What does it take for a small protein to hold a surface that is greasy in one place and charged in the next? The target is the chemotaxis protein CheW from Porticoccaceae, a member of a family of adaptors that couple bacterial receptors to a signalling kinase. The site offers hydrophobic side chains such as L12, L15, V36, V132, F135 and F153. Among them sit acids (D16, E31, E137, E150) and bases (R4, K112, R164). A binder has to cover the first group without leaving the second group unanswered.

The binder is a 74-residue minibinder built from three helices. Every structure here is modelled and nothing is measured: each verdict on binding is a computational judgement, drawn from how a structure prediction model rated the interface.

Target sequence: MSVRSSSAFQTLVALDEYCRQGGARLPAQKEAIPTVSVICFVLDNTRYAVPFADVVELLEPPPCTRLPRVQDWVRGVANVRGRLLPIIDLAAYCGSSLTSAPKQQRVLVLDKHGIFVGLLVDEIVGMRHFPVDTFVEDAGTEKILSPYLEGGFRDGNRVWGLFRFAQLAGDMRFMNVTA

Starting binder, the first parent: MESEAERILRYLASQIERILETSSPEDIVKKVKERLNLAVILMPFESEEERERLRRFFEKYAERVEEAVERRRQ

Modelled complex:
Amino acid sequence: MSVRSSSAFQTLVALDEYCRQGGARLPAQKEAIPTVSVICFVLDNTRYAVPFADVVELLEPPPCTRLPRVQDWVRGVANVRGRLLPIIDLAAYCGSSLTSAPKQQRVLVLDKHGIFVGLLVDEIVGMRHFPVDTFVEDAGTEKILSPYLEGGFRDGNRVWGLFRFAQLAGDMRFMNVTA
Amino acid sequence: MESEAERILRYLASQIERILETSSPEDIVKKVKERLNLAVILMPFESEEERERLRRFFEKYAERVEEAVERRRQ
Repeated sequence: MSVRSSSAFQTLVALDEYCRQGGARLPAQKEAIPTVSVICFVLDNTRYAVPFADVVELLEPPPCTRLPRVQDWVRGVANVRGRLLPIIDLAAYCGSSLTSAPKQQRVLVLDKHGIFVGLLVDEIVGMRHFPVDTFVEDAGTEKILSPYLEGGFRDGNRVWGLFRFAQLAGDMRFMNVTA
Repeated sequence: MESEAERILRYLASQIERILETSSPEDIVKKVKERLNLAVILMPFESEEERERLRRFFEKYAERVEEAVERRRQ
């Protein structure tokens, strides 16, 4: 008989799942390490995290109206519940291309620093909670969003680069949409 | 109820207190700056209240670092 079918094994599996769901910590640790809540996304086959508080909404890419005389990375403008939302092809802005199928693509809606914008990305993986001690200062220099990152969170063999919308919003290239 | 930001600052404060107690003078400035930078990176979760709390956090530990470094001049 397999040990995996035993009551003890099933107890261990239940404890592991309980801990993954953010339940009570095992008693071996006196102080819990706090977490940072983020939305994890993929752009051009690379992993990023944006603070959950920065994101107003997640959308499937809405139909949008193309605009004349704007930079190529401006996809257009969409009407989202009565507000006009510029849709930015974030990969194109960085000099690259989206790599996912259109059905997988998503829009991160941000409304901060006086800017209301939708950022089109390859995939939204979901909300994650990273312990603060998984933070690393070097998210890697080969990420296309590198100018807009402040470190990242280590997740096994991978690092999710911490994307800072404030840094993008302060970039004059991003703010100059006219062509 | 303690917010995510308050939990993060409390955790970083405890780490800074340990650094001040256990590290050499050369390491104190570097290690505390690393934790203060981490507070800046992780804290701005959106309110003016959180920003002001971060400012007070900086002022407190800048002063404590100065005091710890001054002990070396004796």

What happens when the parent takes two changes, A13→L in helix 1 and L38→H in helix 2? In the parent, A13 has no steady contact with the target, while L38 lies against the target's F135.

Prediction: the mutant is a better predicted binder and becomes the new parent. L13 now reaches the target's L15. H38 keeps the contact with F135 and adds a hydrogen bond to E137. The pose also shifts: the binder's E6 gains a hydrogen bond to S7, while E4 loses its hydrogen bonds at S37. Histidine is both aromatic and polar, which probably suits a spot shared by a phenylalanine and a glutamate, though the two changes are not tested apart.

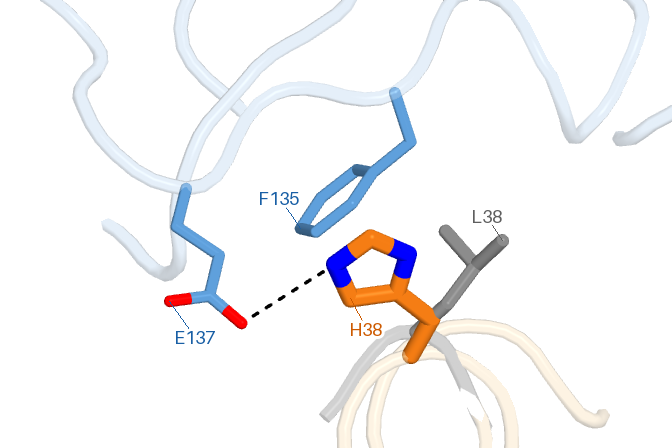
L38→H beside the target's F135 and E137, with the old side chain gray, the new one orange, the target's residues blue, and the old binder laid onto the new pose. These views use one predicted model apiece and draw its polar contacts as dashes; the text follows the consensus of the predictions, so the two can differ.

Can the parent gain from more hydrophobic surface, through E17→L in helix 1, N37→F in helix 2 and E50→L in helix 3? E17 lies against the target's L26, N37 hydrogen-bonds to E137, and E50 touches nothing steadily.

Prediction: the modelled interaction gets weaker, so the parent stays. L17 moves onto L15 and Y18, and L50 is as idle as E50 was. F37 still rests against E137 but has lost the hydrogen bond. E4 regains its hydrogen bonds to S37, yet the mutant still falls short. A likely contributor is that phenylalanine cannot answer the charge on E137 as a polar side chain can.

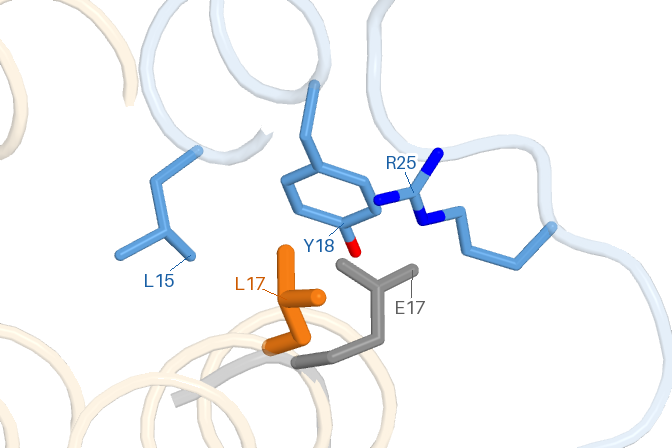
E17→L near the target's L15, Y18 and R25, with the old binder laid onto the new pose.

What if helix 1 changes at two neighbouring contact points, E6→L and L9→I, while E50→D alters helix 3? In the parent, E6 hydrogen-bonds to the target's S7 and L9 sits against T11.

Prediction: this mutant is expected to reduce affinity, and the parent is kept. Both new side chains, L6 and I9, make only slight contact with C19, and D50 remains without a partner. The pose shifts too, and the binder's R53, F57 and F58 lose their contacts with F9 and L12. Leucine cannot replace the hydrogen bond that E6 makes, which may be part of the loss.

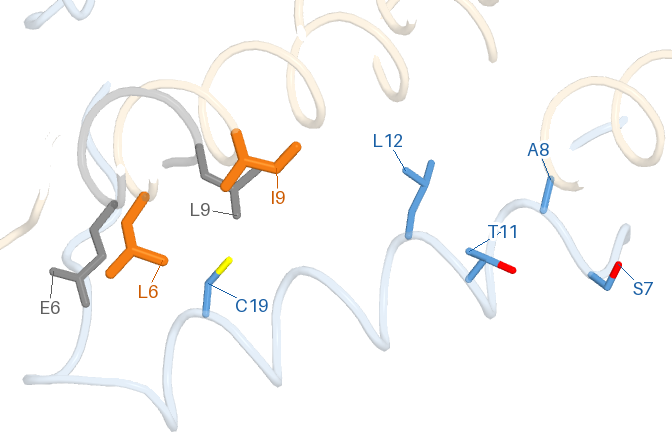
E6→L and L9→I beside the target's S7, A8, T11, L12 and C19.

Does helix 3 need its hydrophobic side chains at L54 and F57? The changes are L54→A and F57→D, and both original residues lie against the target's L12.

Prediction: the mutant is a better predicted binder and becomes the parent. That is surprising on contacts alone, because neither A54 nor D57 has a steady target contact, and R53 also loses its touch on F9. The listed contacts do not explain the gain, and nothing shows which change matters.

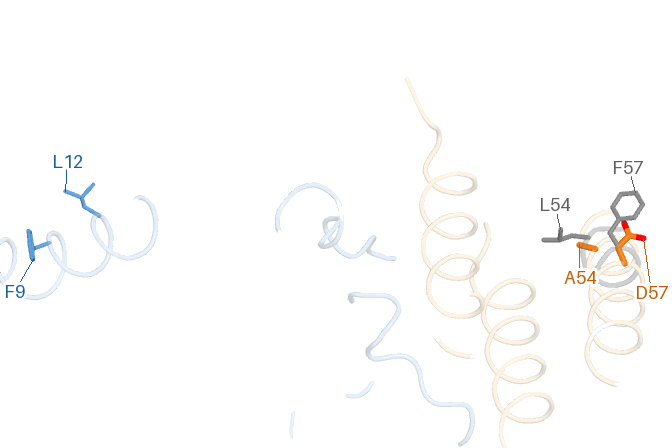
L54→A and F57→D near the target's F9 and L12.

How does the parent respond to H38→N and L42→M in helix 2, together with E48→L in helix 3? H38 touches F135 and hydrogen-bonds to E137. L42 sits among the target's V36, V132, F135 and F153, and E48 rests against H113 and A166.

Prediction: the modelled interaction gets much weaker, and the parent stands. The model no longer places this binder with confidence, so there are no trustworthy new contacts to compare. All three changes fall on residues that were touching the target, and asparagine lacks histidine's aromatic ring, but the blame cannot be divided among them.

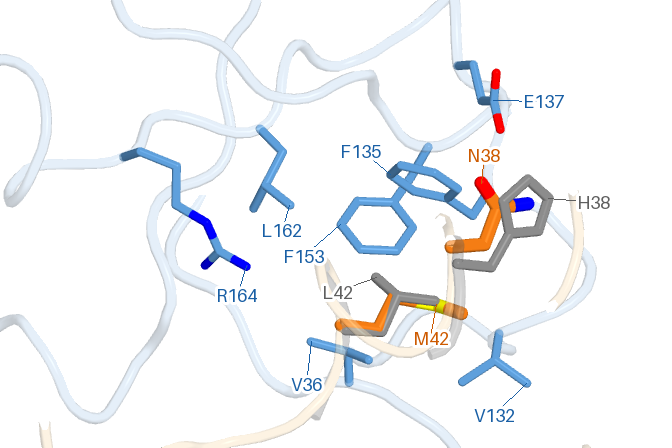
H38→N and L42→M, with the mutant laid onto the parent's pose, near the target's V36, V132, F135, E137, F153, L162 and R164.

What follows from reversing a charge with R10→E in helix 1 while shortening two side chains in helix 2, N37→S and L42→A? R10 forms a salt bridge with the target's E31, N37 hydrogen-bonds to E137, and L42 fills the hydrophobic patch.

Prediction: the mutant is expected to reduce affinity sharply, and the parent is retained. E10 now faces E31 with a like charge, S37 only grazes E137, and A42 keeps slight contact with V36 and V132 alone. H38 turns toward V132 and D133 and gives up its hydrogen bond to E137. Swapping an attraction for a repulsion at E31 is a plausible cause, alongside the lost hydrophobic contact.

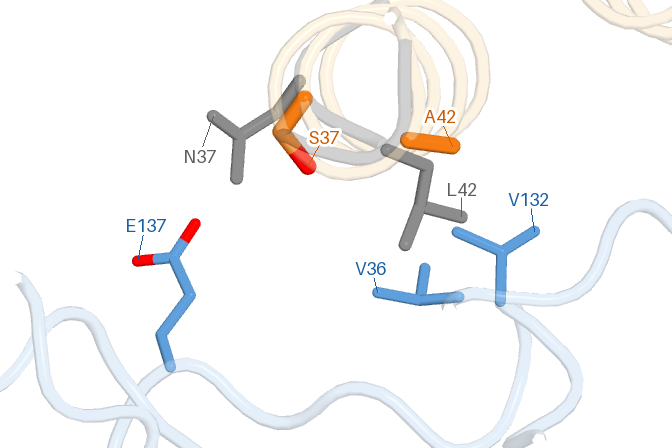
N37→S and L42→A beside the target's V36, V132 and E137, with the old binder laid onto the new pose.

Does an aromatic at position 37 fare differently in other company, with N37→F in helix 2 joined by E48→A and R55→Y in helix 3? N37 holds its hydrogen bond to E137, E48 lies on H113 and A166, and R55 makes slight contact with E150.

Prediction: this is a far poorer predicted binder, so the parent does not change. Confidence in the pose is lost, and no new contacts can be read. F37 and Y55 both take the place of side chains better matched to a nearby acid, which may contribute, but E48→A is equally a suspect.

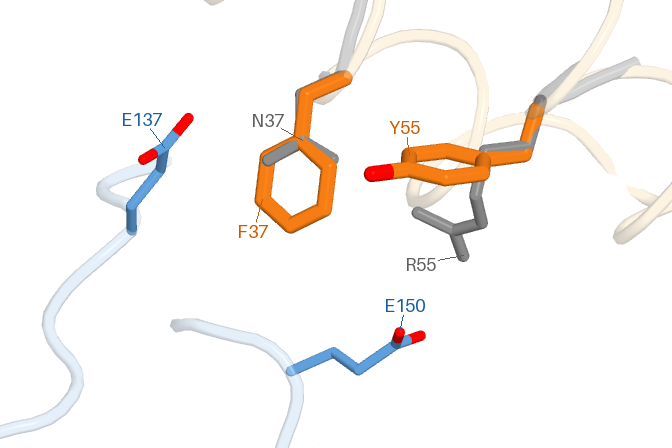
N37→F and R55→Y, with the mutant laid onto the parent's pose, near the target's E137 and E150.

Can the start of helix 1 be altered by E4→M and I8→G? E4 lightly touches T35, V36 and S37, while I8 rests on P34 and V132.

Prediction: affinity is expected to fall, and the parent remains. M4 keeps only a faint contact with T35, and G8 only one with P34. The pose shifts, and R55 gains a salt bridge with E150, which does not rescue the mutant. Glycine has no side chain to offer a hydrophobic surface, a reasonable partial explanation.

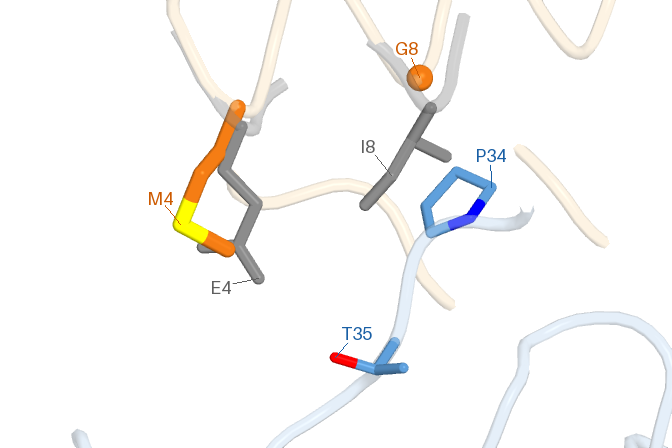
E4→M and I8→G near the target's T35 and P34, with the old binder laid onto the new pose.

What do two new aromatics bring, L12→Y in helix 1 and A68→F in helix 3, with E17→A alongside? None of the three original residues has a steady target contact in the parent.

Prediction: the mutant is expected to enhance affinity, and it becomes the parent. Y12 now lies against V132 and F68 against C19, while A17 makes slight contact with L15. As the pose shifts, L13 reaches L12 and R55 forms a salt bridge with E150. Larger side chains probably help by covering surface that was left open, though the three changes are not separated.

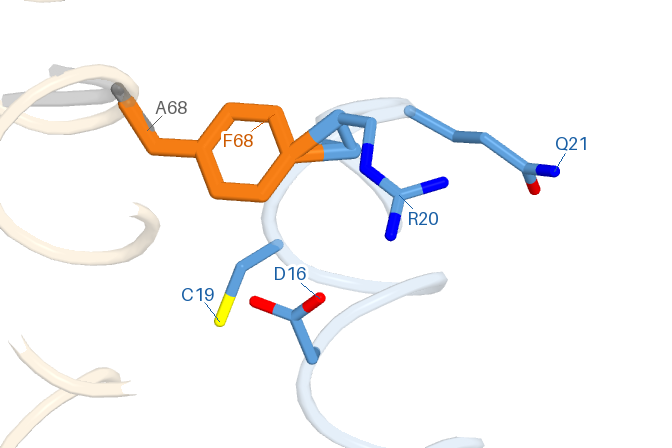
A68→F near the target's D16, C19, R20 and Q21, with the old binder laid onto the new pose.

What if E21→Y adds an aromatic to helix 1 while helix 3 takes D57→F and F68→H? In the parent, E21 sits against L26, D57 has no steady contact, and F68 touches C19.

Prediction: the modelled interaction gets weaker, and the parent holds. F57 does find F9 and V13, but Y21 only grazes R25, H68 loses C19, and Y61 lets go of L12. One new hydrophobic contact apparently does not offset several lost ones.

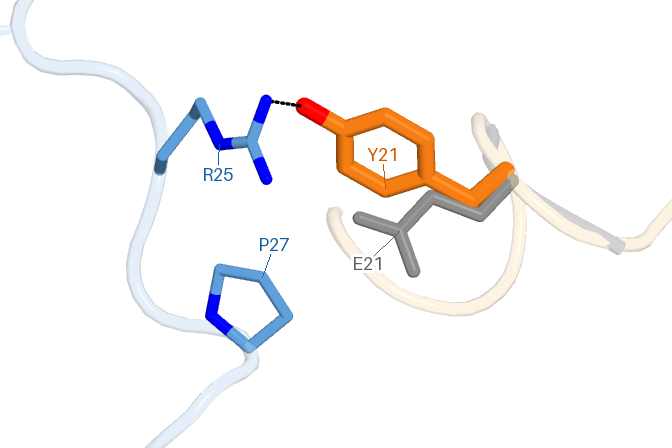
E21→Y near the target's R25 and P27, with the old binder laid onto the new pose.

Are Y12 and H38 still needed? The changes are Y12→L in helix 1, H38→L in helix 2 and M43→F in the loop after it. Y12 lies on V132, H38 touches F135 and hydrogen-bonds to E137, and M43 has no steady contact.

Prediction: the mutant is a much poorer predicted binder, so the parent is unchanged. L12 loses V132, and L38 keeps F135 but not E137. F43 gains M1 and V3, and E4 recovers its hydrogen bonds at S37, yet R55 loses its salt bridge with E150. Leucine cannot supply the polar half of histidine's role, which fits the drop without proving its cause.

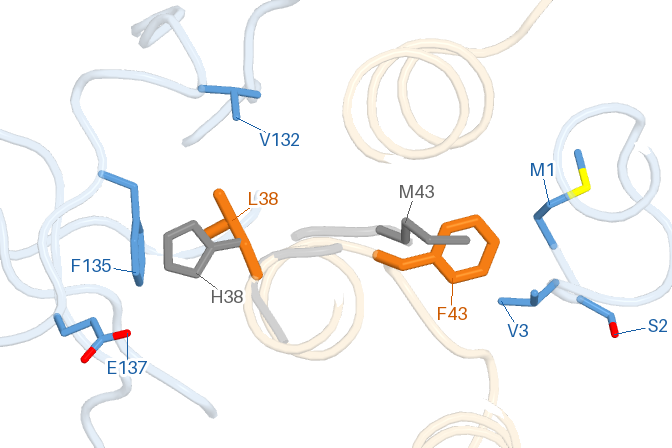
H38→L and M43→F near the target's M1, S2, V3, V132, F135 and E137.

How much depends on the exact side chains at two helix 3 positions, tested by D57→F and F68→L? D57 is idle in the parent, and F68 rests on C19.

Prediction: affinity is expected to stay about level, and the parent is kept. F57 gains L12, while L68 has no steady contact. Around them the pose shifts: A17 meets L26, but L13 loses T11, Y61 loses L12 and R64 loses D16. Gains and losses seem roughly to cancel.

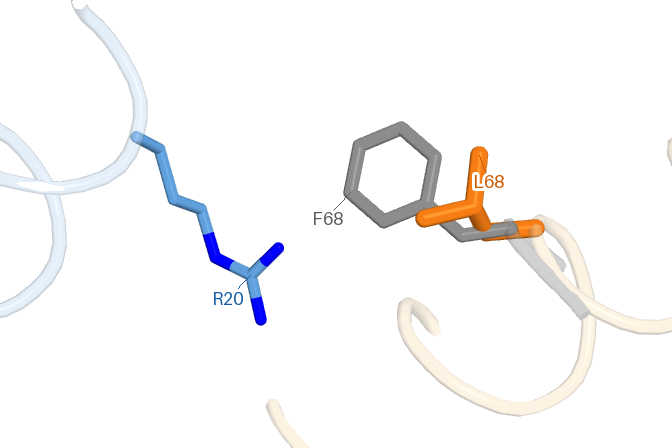
F68→L near the target's R20, with the old binder laid onto the new pose.

Can helix 1 give up an aromatic and an acid, through Y11→I and E21→L? Y11 touches I33, P34 and V132 together, and E21 lies against L26.

Prediction: the modelled interaction weakens greatly, and the parent survives. The binder loses its confident placement, so the new contacts are unknown. Isoleucine is hydrophobic but smaller than tyrosine and not aromatic, so it may not span the same three residues; E21→L could share the blame.

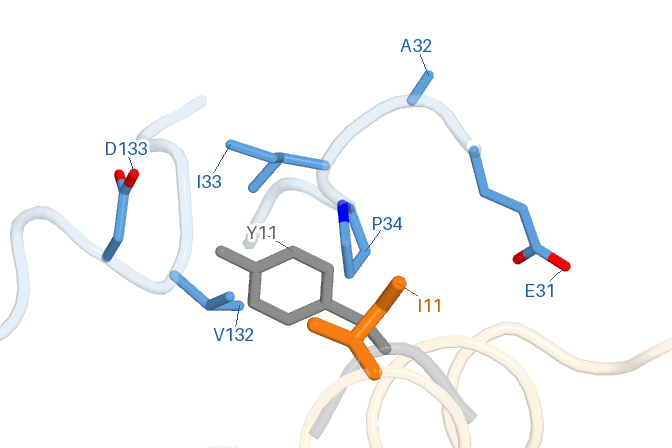
Y11→I near the target's E31, A32, I33, P34, V132 and D133.

What does a subtler pair do, I16→M in helix 1 and E50→Q in helix 3? I16 sits against L15, and E50 has no steady partner.

Prediction: essentially no difference is expected, and the parent stays. M16 holds the same contact with L15, and Q50 is as unattached as E50. Trading one hydrophobic side chain for another seems harmless here.

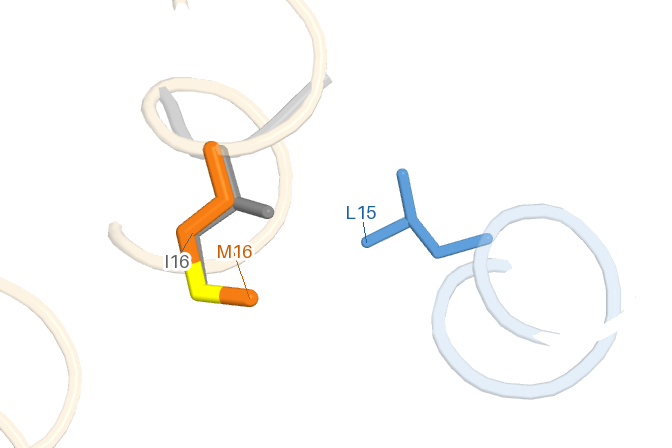
I16→M beside the target's L15.

What if R18→W puts a large aromatic in helix 1 and F68→P puts a proline in helix 3? The side chain of R18 hydrogen-bonds to the backbone of Q29, and F68 touches C19.

Prediction: this is a poorer predicted binder, and the parent remains. W18 lies on L26 and Q29 but no longer makes the hydrogen bond, P68 has no steady contact, and D57 moves against F9. Proline tends to disrupt helices, so it is a likely liability, though R18→W is not cleared.

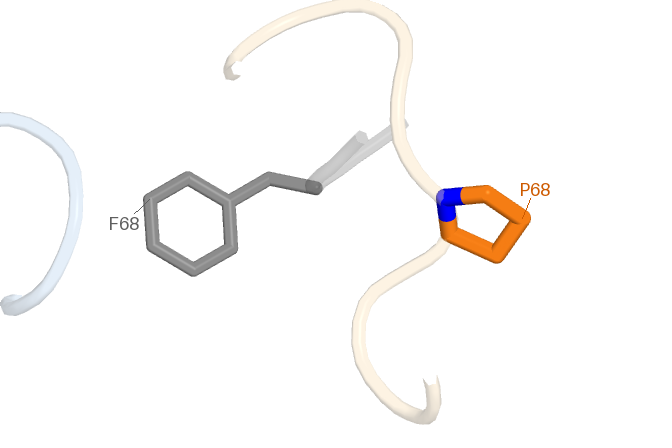
F68→P, with the old binder laid onto the new pose and no target residue close enough to be drawn.

How does the parent take N37→R in helix 2 with A54→M and Y61→F in helix 3? N37 hydrogen-bonds to E137, A54 is idle, and Y61 rests on L12.

Prediction: the mutant is expected to enhance affinity and becomes the parent. R37 forms a salt bridge with E137, M54 reaches V3 and F9, and F61 covers L12, L15 and D16. E4 also regains a hydrogen bond to the backbone of S37, while R55 loses its salt bridge with E150. Placing a positive charge opposite E137 is a sensible part of the explanation, but the three changes arrive together.

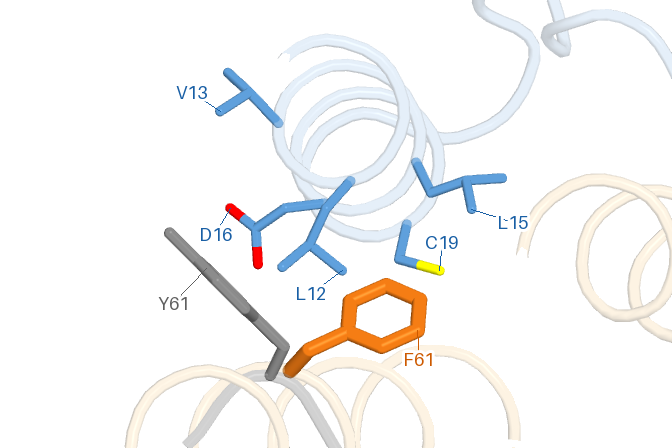
Y61→F near the target's L12, V13, L15, D16 and C19.

Which design is the best overall? It is this last mutant, predicted to bind far better than the starting binder, with a confidently modelled interface.

Final binder: MESEAERILRYYLSQIARILETSSPEDIVKKVKERLRHAVILMPFESEEERERMRRDFEKFAERVEEFVERRRQ

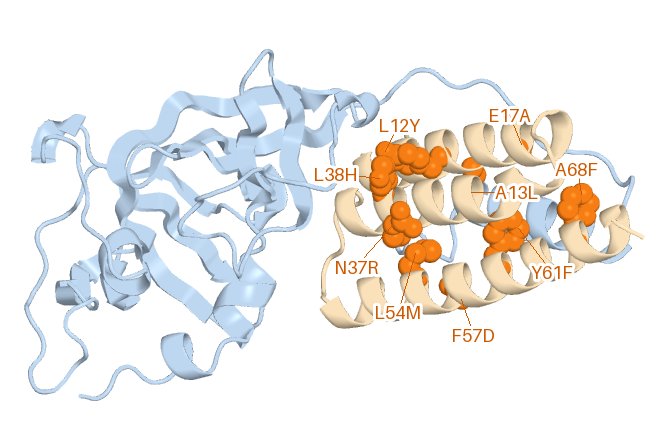
The whole final complex, with the target pale blue, the binder pale orange, and the side chains that differ from the start shown as orange spheres.

So what does this target want from a binder? The predictions favor a hydrophobic core with polar partners placed at its edges. L42 belongs in the patch of V36, V132, F135 and F153; the mutants with M or A there fall far behind, always alongside other changes. On helix 1, Y11 and Y12 cover the area around V132, I8 rests on P34, and L13 reaches L12 and L15. Position 16 seems to need only a hydrophobic side chain.

Around E137, the predictions favor H38 and a side chain at 37 that can answer an acid: N serves, R appears in the best design, and F or S appears only in weaker mutants. R10 suits the neighbourhood of E31, where an acid is best avoided. E4, E6 and E48 also look worth keeping, since each change there accompanies a loss.

Helix 3 gives less certain lessons. F68 appears in a gain, H and P in losses, and L in a draw. Position 57 accepts D, while F is level at best once D is in place. Position 54 improves in company both when L becomes A and when A becomes M, so its preference is unresolved. Position 50 never finds a steady partner. Because every mutant carries at least two changes, these are leanings to test one at a time, not settled rules.